Mutating a minibinder against Pathogenicity locus

The target is the bacterial protein Pathogenicity locus: MNNLKEYGKRQKQENSSGSQDLQTVPGIGKRIAQHLNAIGIYCVDDLKGRDPEELYSMDCIQKGFTEDRCELYVFRCAVYYAEHEEHDPEKLKWWYWKDKE

The starting minibinder is: DDDFEEKVRRFLRHRRQMRRLKKRIKKRLMKAAKEALKEKDEKAKKRKLERLMRRARRTKRWFRRIMRRLERQFREELKKEKGKKKKKD

Computed backbone of the complex, before any changes:
């Protein structure tokens, strides 16, 4: 738990770019931002071109347990958010990104 | 004995999982690089390539960190097993 904060802080310092802060993304709070920092994602620009499944897998691996699938939906929303200048309000809801039946 | 053997299997399984993930990430990076090179706007191309370079560098660091942790944990398990033999003597 504390190891993720330590690594995230060091990597955040190395890669600050002036891009939009992660916590401006709907569904990304302090905890999820710290997880993304540990993966090497420090700002919204860092989300562009990333695969949400890959991010989810990396987070589960670094924590040593499988995270609630809602985190994957938040990552899907976050990548969408980063890759578009204008956003559909419905697509800014992380539950919009649930698995399709 | 069986407990230690299971820890060895878990370590080897995690190593295999990491190798598979690394291959998938490299494949996606290569694909993204090919797409970025198709960009005709030189300024946009530069931004895309710079982003990919940062991603590659940070991903390599992430893998190194996770593998170091797995190896350290396994070394500690070996140390505990060796200590059991010494205590028995």
């Amino acid at each position: 738990m504390n190891n993720l904060k330590e690594y995230g802080k060091r990597q955040k310092q190395e890669n600050s770019s002036g891009s939009q802060d992660l916590q401006t993304v709907p569904g990304i709070g302090k905890r999820i931002a710290q997880h993304l920092n540990a993966i090497g994602i420090y700002c919204v620009d860092d989300l562009k071109g990333r695969d949400p499944e890959e991010l989810y897998s990396m987070d589960c691996i670094q924590k040593g347990f499988t995270e609630d699938r809602c985190e994957l939906y938040v990552f899907r929303c976050a990548v969408y958010y980063a890759e578009h200048e204008e956003h559909d309000p419905e697509k800014l809801k992380w539950w919009y990104w649930k698995d399709k039946e | 004995d069986d407990d230690f053997e299971e820890k060895v299997r878990r370590f080897l399984r995690h190593r295999r999982q990491m190798r598979r993930l690394k291959k998938r990430i490299k494949k996606r990076l290569m694909k993204a690089a090919k797409e970025a090179l198709k960009e005709k706007d030189e300024k946009a191309k530069k931004r895309k390539l710079e982003r990919l370079m940062r991603r590659a560098r940070r991903t390599k660091r992430w893998f190194r960190r996770i593998m170091r942790r797995l190896e350290r944990q396994f070394r500690e398990e070996l140390k505990k097993e060796k200590g059991k033999k010494k205590k028995k003597d």

All structures and outcomes here come from a prediction model rather than measurement, and may not reflect real binding.

Is the variant with W62→L and R69→N predicted to bind more tightly than the starting design?

Result: No, far less tightly. Both positions are on the binder's second helix. W62 lies against the target's I39, M58, I61 and Q62 and hydrogen bonds to Q62, while R69 bonds to the backbone of target I61 and Q62. With both side chains shortened, the model cannot place the binder reliably, and this variant alone doesn't say which loss matters.

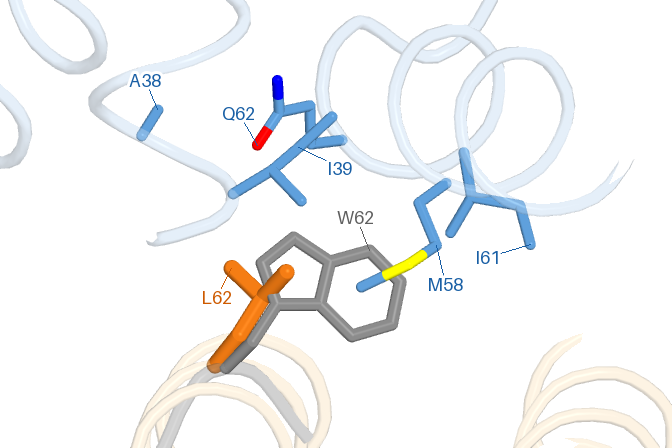
W62→L laid onto the earlier pose near target I39, M58, I61 and Q62, with the old side chain gray, the new one orange and target residues blue. Each close-up shows one of several predicted models, with close polar atoms joined by dashes; only those that persist from model to model count as bonds in the text.

Is R69→Q something I'd regret ordering, going by predicted binding?

Result: Not really; it is about unchanged. Glutamine makes no lasting contact with the target, and binder R54 also loses its salt bridge to target D46. R69's backbone hydrogen bonds therefore look dispensable. The starting design remains the working design.

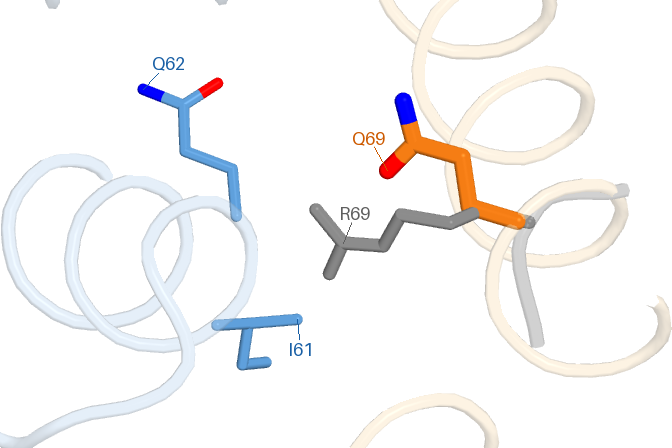
R69→Q beside target I61 and Q62.

Up, down, or flat: predicted binding after R58→L?

Result: Far down. From the second helix, binder R58 forms a salt bridge with target D46, hydrogen bonds to the backbone of G40 and rests against G40 and Y42. Leucine has neither the charge nor the hydrogen bond donors for this job, which probably explains why no dependable binding arrangement emerges.

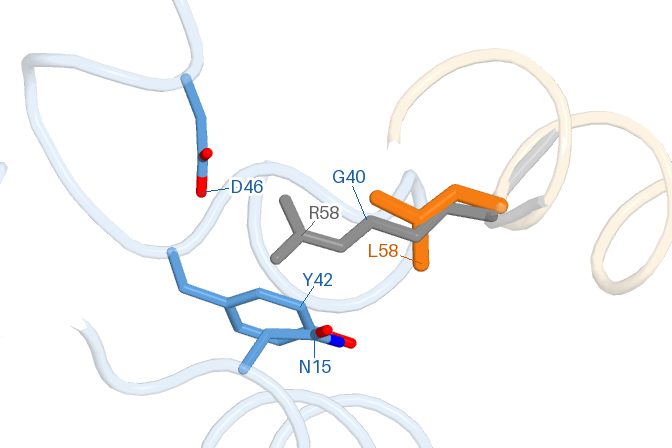
R58→L laid onto the earlier pose near target G40, Y42 and D46.

Does W62→L alone give a variant expected to bind more tightly than the working design?

Result: No, far less tightly. The model again fails to settle on a complex, so this mutation is enough to account for the first variant's drop. Leucine is hydrophobic, but it likely covers too little of the target's I39, M58 and I61 patch, and its side chain cannot hydrogen bond to target Q62.

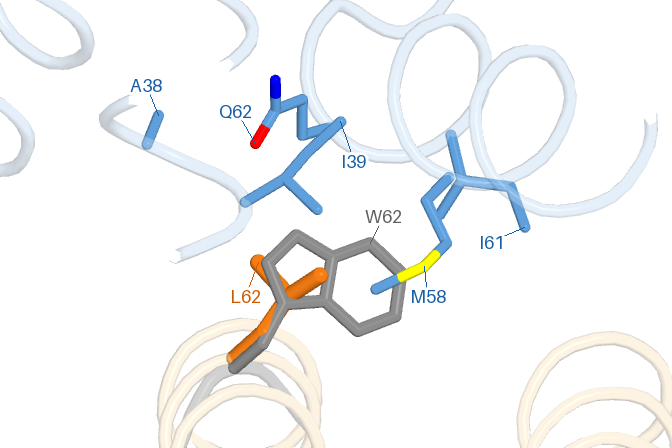
W62→L laid onto the earlier pose near target I39, M58, I61 and Q62.

Would I regret ordering R51→W with R65→A, binding-wise?

Result: Probably; predicted binding gets much worse. On the second helix, R51 pairs with target D45, though it also sits against the like-charged K48. R65 hydrogen bonds to target Q62 and the backbone of A38. Neither replacement can reproduce the arginines' polar network, and the binder's placement becomes uncertain. Either mutation could be responsible.

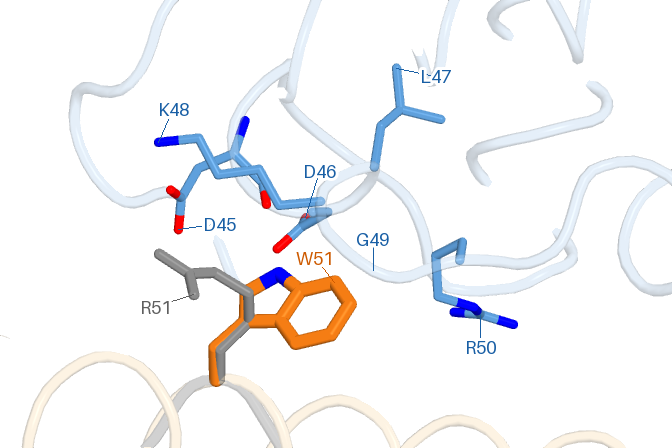
R51→W laid onto the earlier pose near target D45 and K48.

Up, down, or flat: expected binding after R61→Y and I66→Y?

Result: Sharply down, with no reliable docking. Both are second-helix positions: binder R61 has no consistent target contact, and I66 leans on target Q62. A tyrosine at 66 may be too bulky for that spot, but the pair doesn't separate this from an effect at 61.

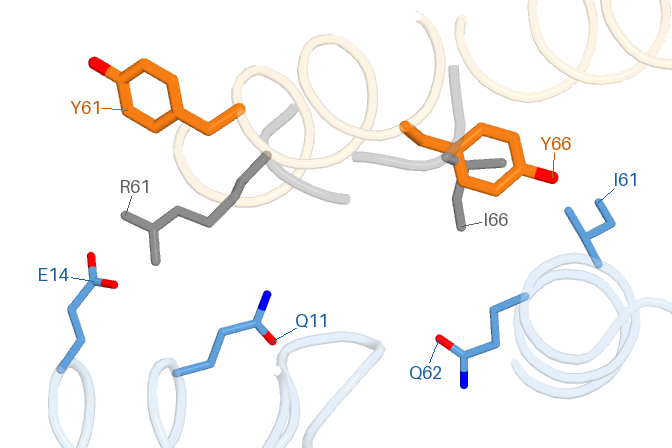
I66→Y and R61→Y laid onto the earlier pose near target Q11, E14, I61 and Q62.

Is the variant with M18→T and I25→L predicted to bind more tightly than the working design?

Result: Yes, more tightly. These sit on the first helix. M18 rested on target I61, which the smaller threonine only grazes. L25 keeps isoleucine's contact with target E54 and adds M58. Between them, binder L21 now settles against target S57, M58 and I61, while W62 and R69 pack less against target Q62.

The first helix seems to fit the target's helix better, though neither mutation can take the credit alone. Both are carried into the new working design.

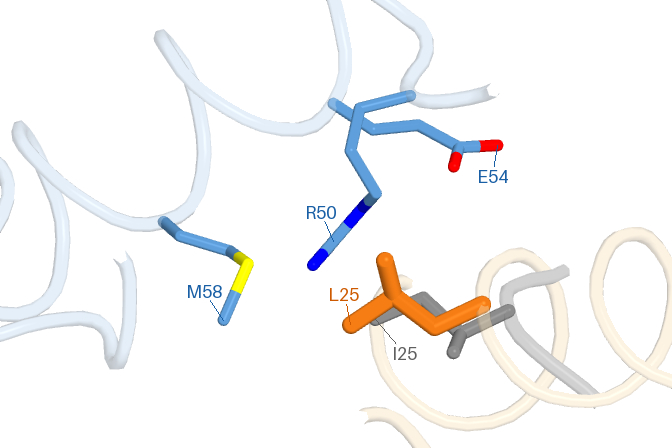
I25→L beside target R50, E54 and M58.

Is R24→W an order I'd regret, judging by modelled binding?

Result: Probably; it gets much worse. On the first helix, R24 only brushes target E54 and S57, whereas tryptophan presses against E54. Other contacts shift too. Binder H14 and T18 engage target I61, and R55 gains a salt bridge to target E54. But R55 loses its bond to the backbone of target G49, and I66 and R69 let go of target I61.

The large ring may push the binder into a poorer fit, and it also removes a positive charge near an acidic residue.

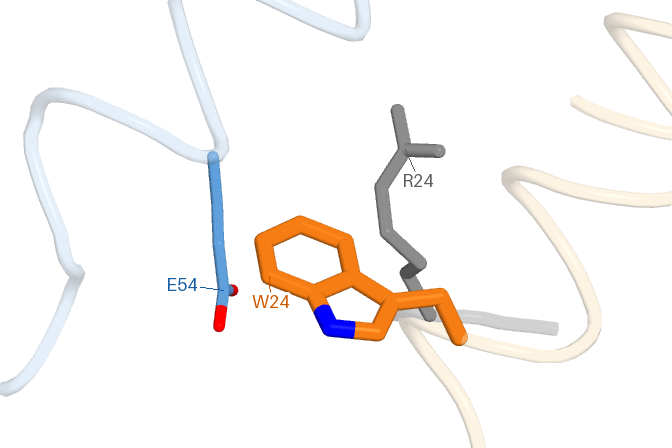
R24→W beside target E54, with the old binder laid onto the new pose.

Up, down, or flat: computed binding after L25→F and R28→Q?

Result: Far down, and the model finds no convincing complex. Binder R28, a turn along the first helix from L25, forms salt bridges with target D51 and E54, which neutral glutamine cannot do. Phenylalanine may also crowd the place where L25 meets target E54 and M58. The two effects can't be told apart here.

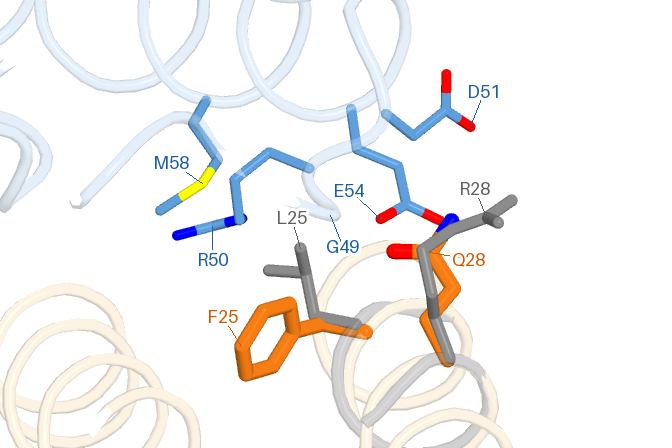
L25→F and R28→Q laid onto the earlier pose near target D51, E54 and M58.

Should the variant with T18→N and L25→E bind more tightly than the working design, according to the model?

Result: No, far less tightly, with no trustworthy placement. T18 has only a light contact with target I61 to lose. Glutamate at 25 is the likelier culprit, though it isn't tested alone: it would put a negative charge beside target E54 and take a hydrophobic partner from M58.

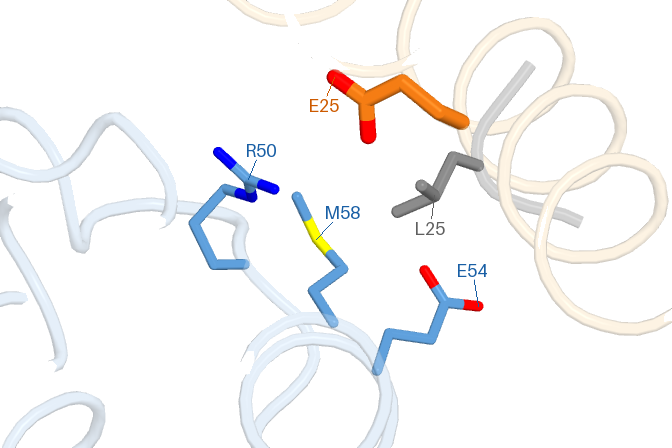
L25→E beside target R50, E54 and M58.

Would I regret an order for L25→I with R55→H, binding-wise?

Result: Not really; predicted binding is about the same. Isoleucine keeps the contacts with target E54 and M58. On the second helix, R55 bonds to the backbone of target G49 and lies against the like-charged R50. Histidine still touches R50 but bonds to the backbone of target D46 instead. Binder R28 picks up the G49 backbone while losing its salt bridge to target D51. These trades appear to cancel, and the working design stays as it is.

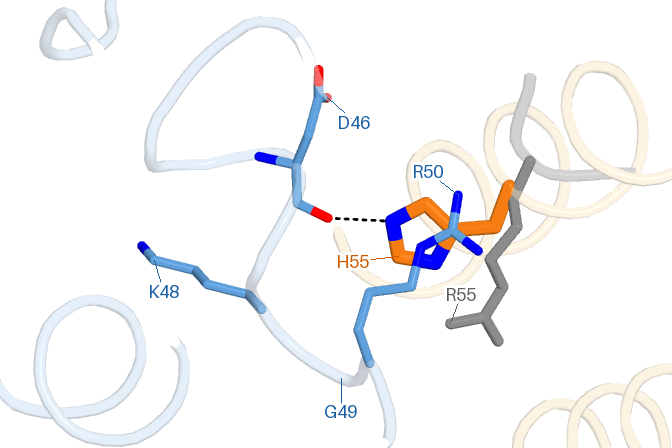
R55→H beside target D46, K48, G49 and R50.

Up, down, or flat: predicted binding after A32→Q?

Result: Up. Alanine at this first-helix position makes no steady contact with the target. Glutamine reaches target G49, nestling against it and hydrogen bonding to its backbone, while binder R55 moves its own bond from G49 to the backbone of target K48. Glycine leaves the backbone accessible, so a long, neutral hydrogen bonding side chain plausibly suits this loop, which has both acidic and basic residues. Q32 joins the working design.

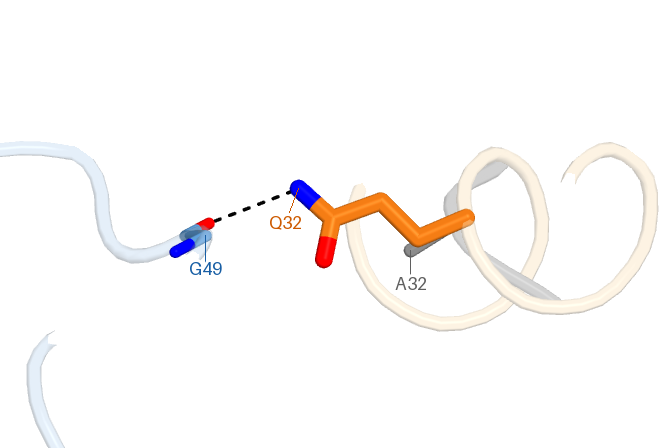
A32→Q beside target G49.

Is the variant with F11→Y and L25→I expected to bind more tightly than the working design?

Result: No, about as tightly. Position 11, early in the first helix, has no regular target contact with either ring. Isoleucine at 25 again meets target E54 and M58, so the M58 contact isn't unique to leucine. This hints that M18→T contributed to the earlier gain, without proving it. Neither mutation is kept.

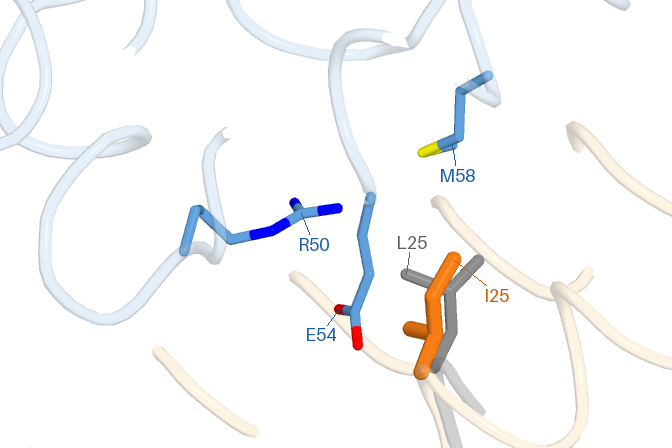
L25→I beside target R50, E54 and M58.

Is R55→Q with R58→L something I'd regret ordering, on predicted binding?

Result: Probably; it gets much worse, and the binder has no well-defined position. The pair removes R55's reach toward the target K48 backbone along with R58's hold on target G40, Y42 and D46. Since R58→L was already very costly alone, this says little about glutamine at 55.

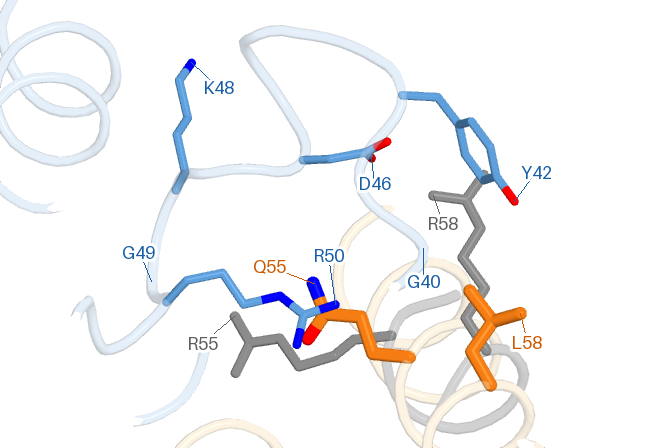
R55→Q and R58→L beside target G40, Y42, D46, K48 and R50.

Up, down, or flat: modelled binding after R55→M?

Result: Steeply down, with no dependable complex. Methionine removes the positive charge next to target R50, which might seem helpful, but it cannot donate a hydrogen bond to the target's backbone. Arginine and histidine both can, and histidine was tolerated alongside L25→I. That suggests the hydrogen bond matters more than relieving the charge repulsion.

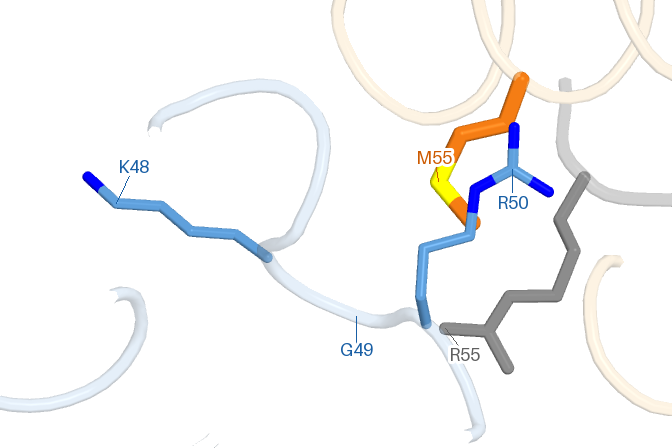
R55→M beside target K48, G49 and R50.

Is the variant with L21→I and R28→Y predicted to bind more tightly than the working design?

Result: No, far less tightly; the model cannot dock it with confidence. Binder L21 now fits against target E54, S57, M58 and I61, and isoleucine's branch near the backbone could disturb that fit. Tyrosine at 28 gives up the salt bridges to target D51 and E54. Both variants that replace R28 fare badly, but each has a second mutation, so its role remains an inference.

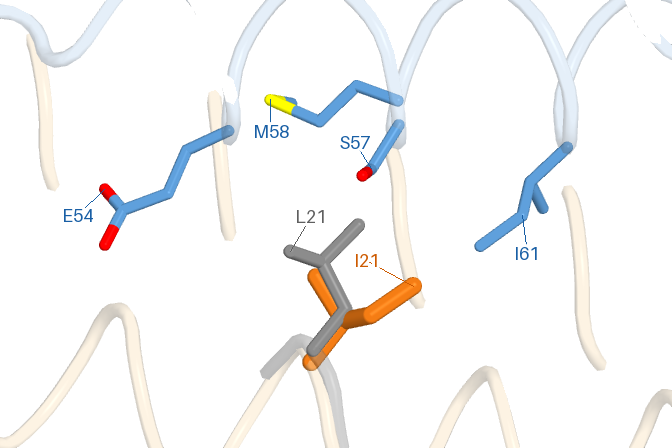
L21→I laid onto the earlier pose near target E54, S57, M58 and I61.

Would I regret ordering R69→Y, as far as binding goes?

Result: Probably; expected binding gets much worse, and no reliable arrangement is found. R69 bonds to the backbone of target I61 and Q62, yet glutamine gave up those bonds harmlessly in the starting design. The lost contacts alone therefore don't explain the drop. A rigid ring may fit poorly at the end of this target helix, or the working design may now rely more on R69.

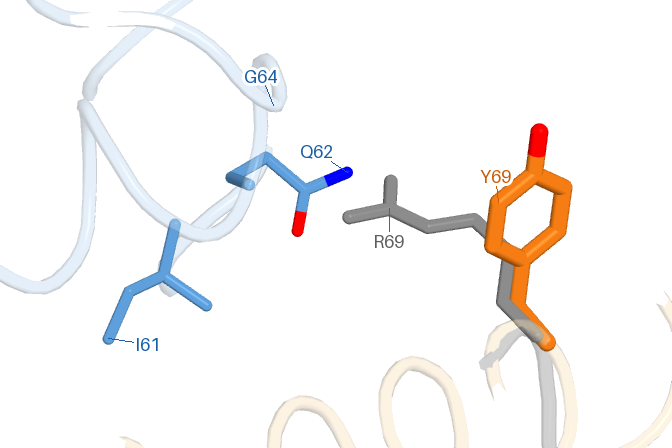
R69→Y laid onto the earlier pose near target I61, Q62 and G64.

Up, down, or flat: predicted binding after R58→K and I66→S?

Result: Far down, with the binder's placement uncertain. Lysine keeps the charge at 58 but lacks arginine's broad, flat end, so it may not serve target D46, G40 and Y42 at once. Serine at 66 would give up much of isoleucine's contact with target I61 and Q62. Either loss could drive the result.

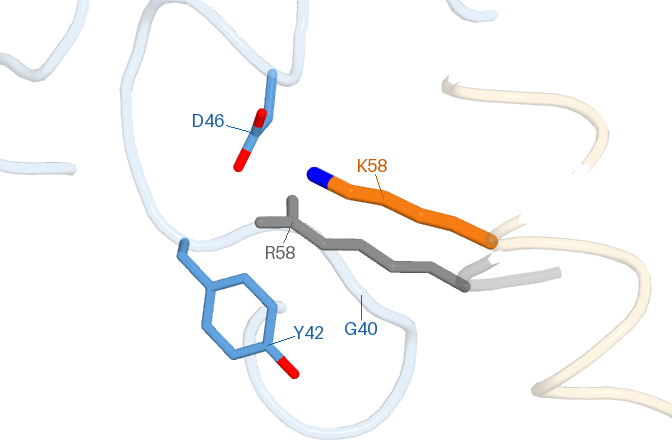
R58→K beside target G40, Y42 and D46.

Does R58→L alone, now made with T18, L25 and Q32 in place, give tighter predicted binding than the working design?

Result: No, far weaker, and again without a credible complex. The gains on the first helix apparently cannot make up for losing the salt bridge to target D46 and the bond to the G40 backbone.

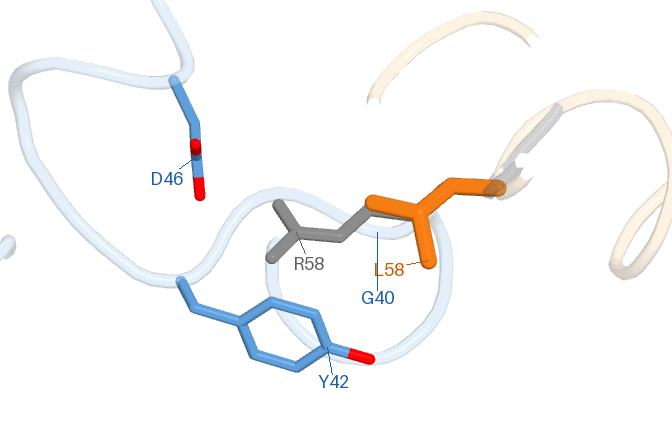
R58→L laid onto the earlier pose near target G40, Y42 and D46.

The best design overall carries M18→T, I25→L and A32→Q. It is predicted to bind better than the start, and its interface is modelled with confidence: DDDFEEKVRRFLRHRRQTRRLKKRLKKRLMKQAKEALKEKDEKAKKRKLERLMRRARRTKRWFRRIMRRLERQFREELKKEKGKKKKKD

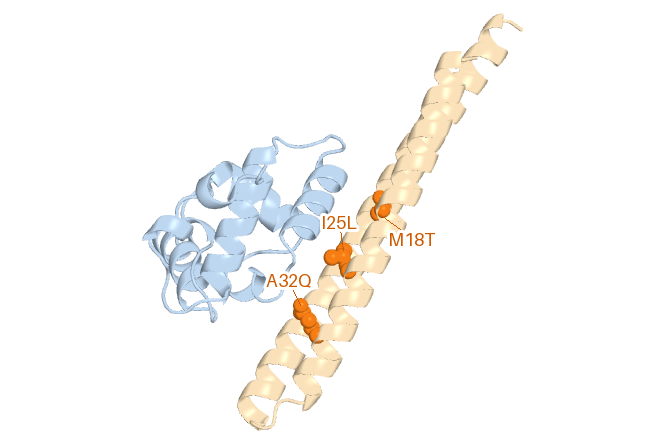
The final complex, with the target pale blue, the binder pale orange and the side chains that differ from the start as orange spheres.

The predictions favor a binder that covers the target's hydrophobic patch and meets the nearby acidic residues with arginines. The clearest requirements are on the second helix: tryptophan at 62 against target I39, M58 and I61, arginine at 58 for target D46, G40 and Y42, and a hydrogen bond donor at 55 for the target's loop backbone. Binder R51 and R54 add salt bridges around target D45 and D46, while R65 and I66 contact the target's A38 to Q62 face, though none of these was tested alone.

On the first helix, the model favors leucine at 21 and leucine or isoleucine at 25 against target E54 and M58, with threonine at 18 alongside. Arginine at 28 matches target D51 and E54, and glutamine at 32 reaches the backbone of target G49.

The predictions argue against leucine at binder positions 58 or 62, methionine at 55, tryptophan at 24 and tyrosine at 69, and less directly against a negative charge at 25. Mutations that add bulk at the interface fare poorly, while the one single mutation that improves predicted binding adds a backbone hydrogen bond from a position that had no steady contact.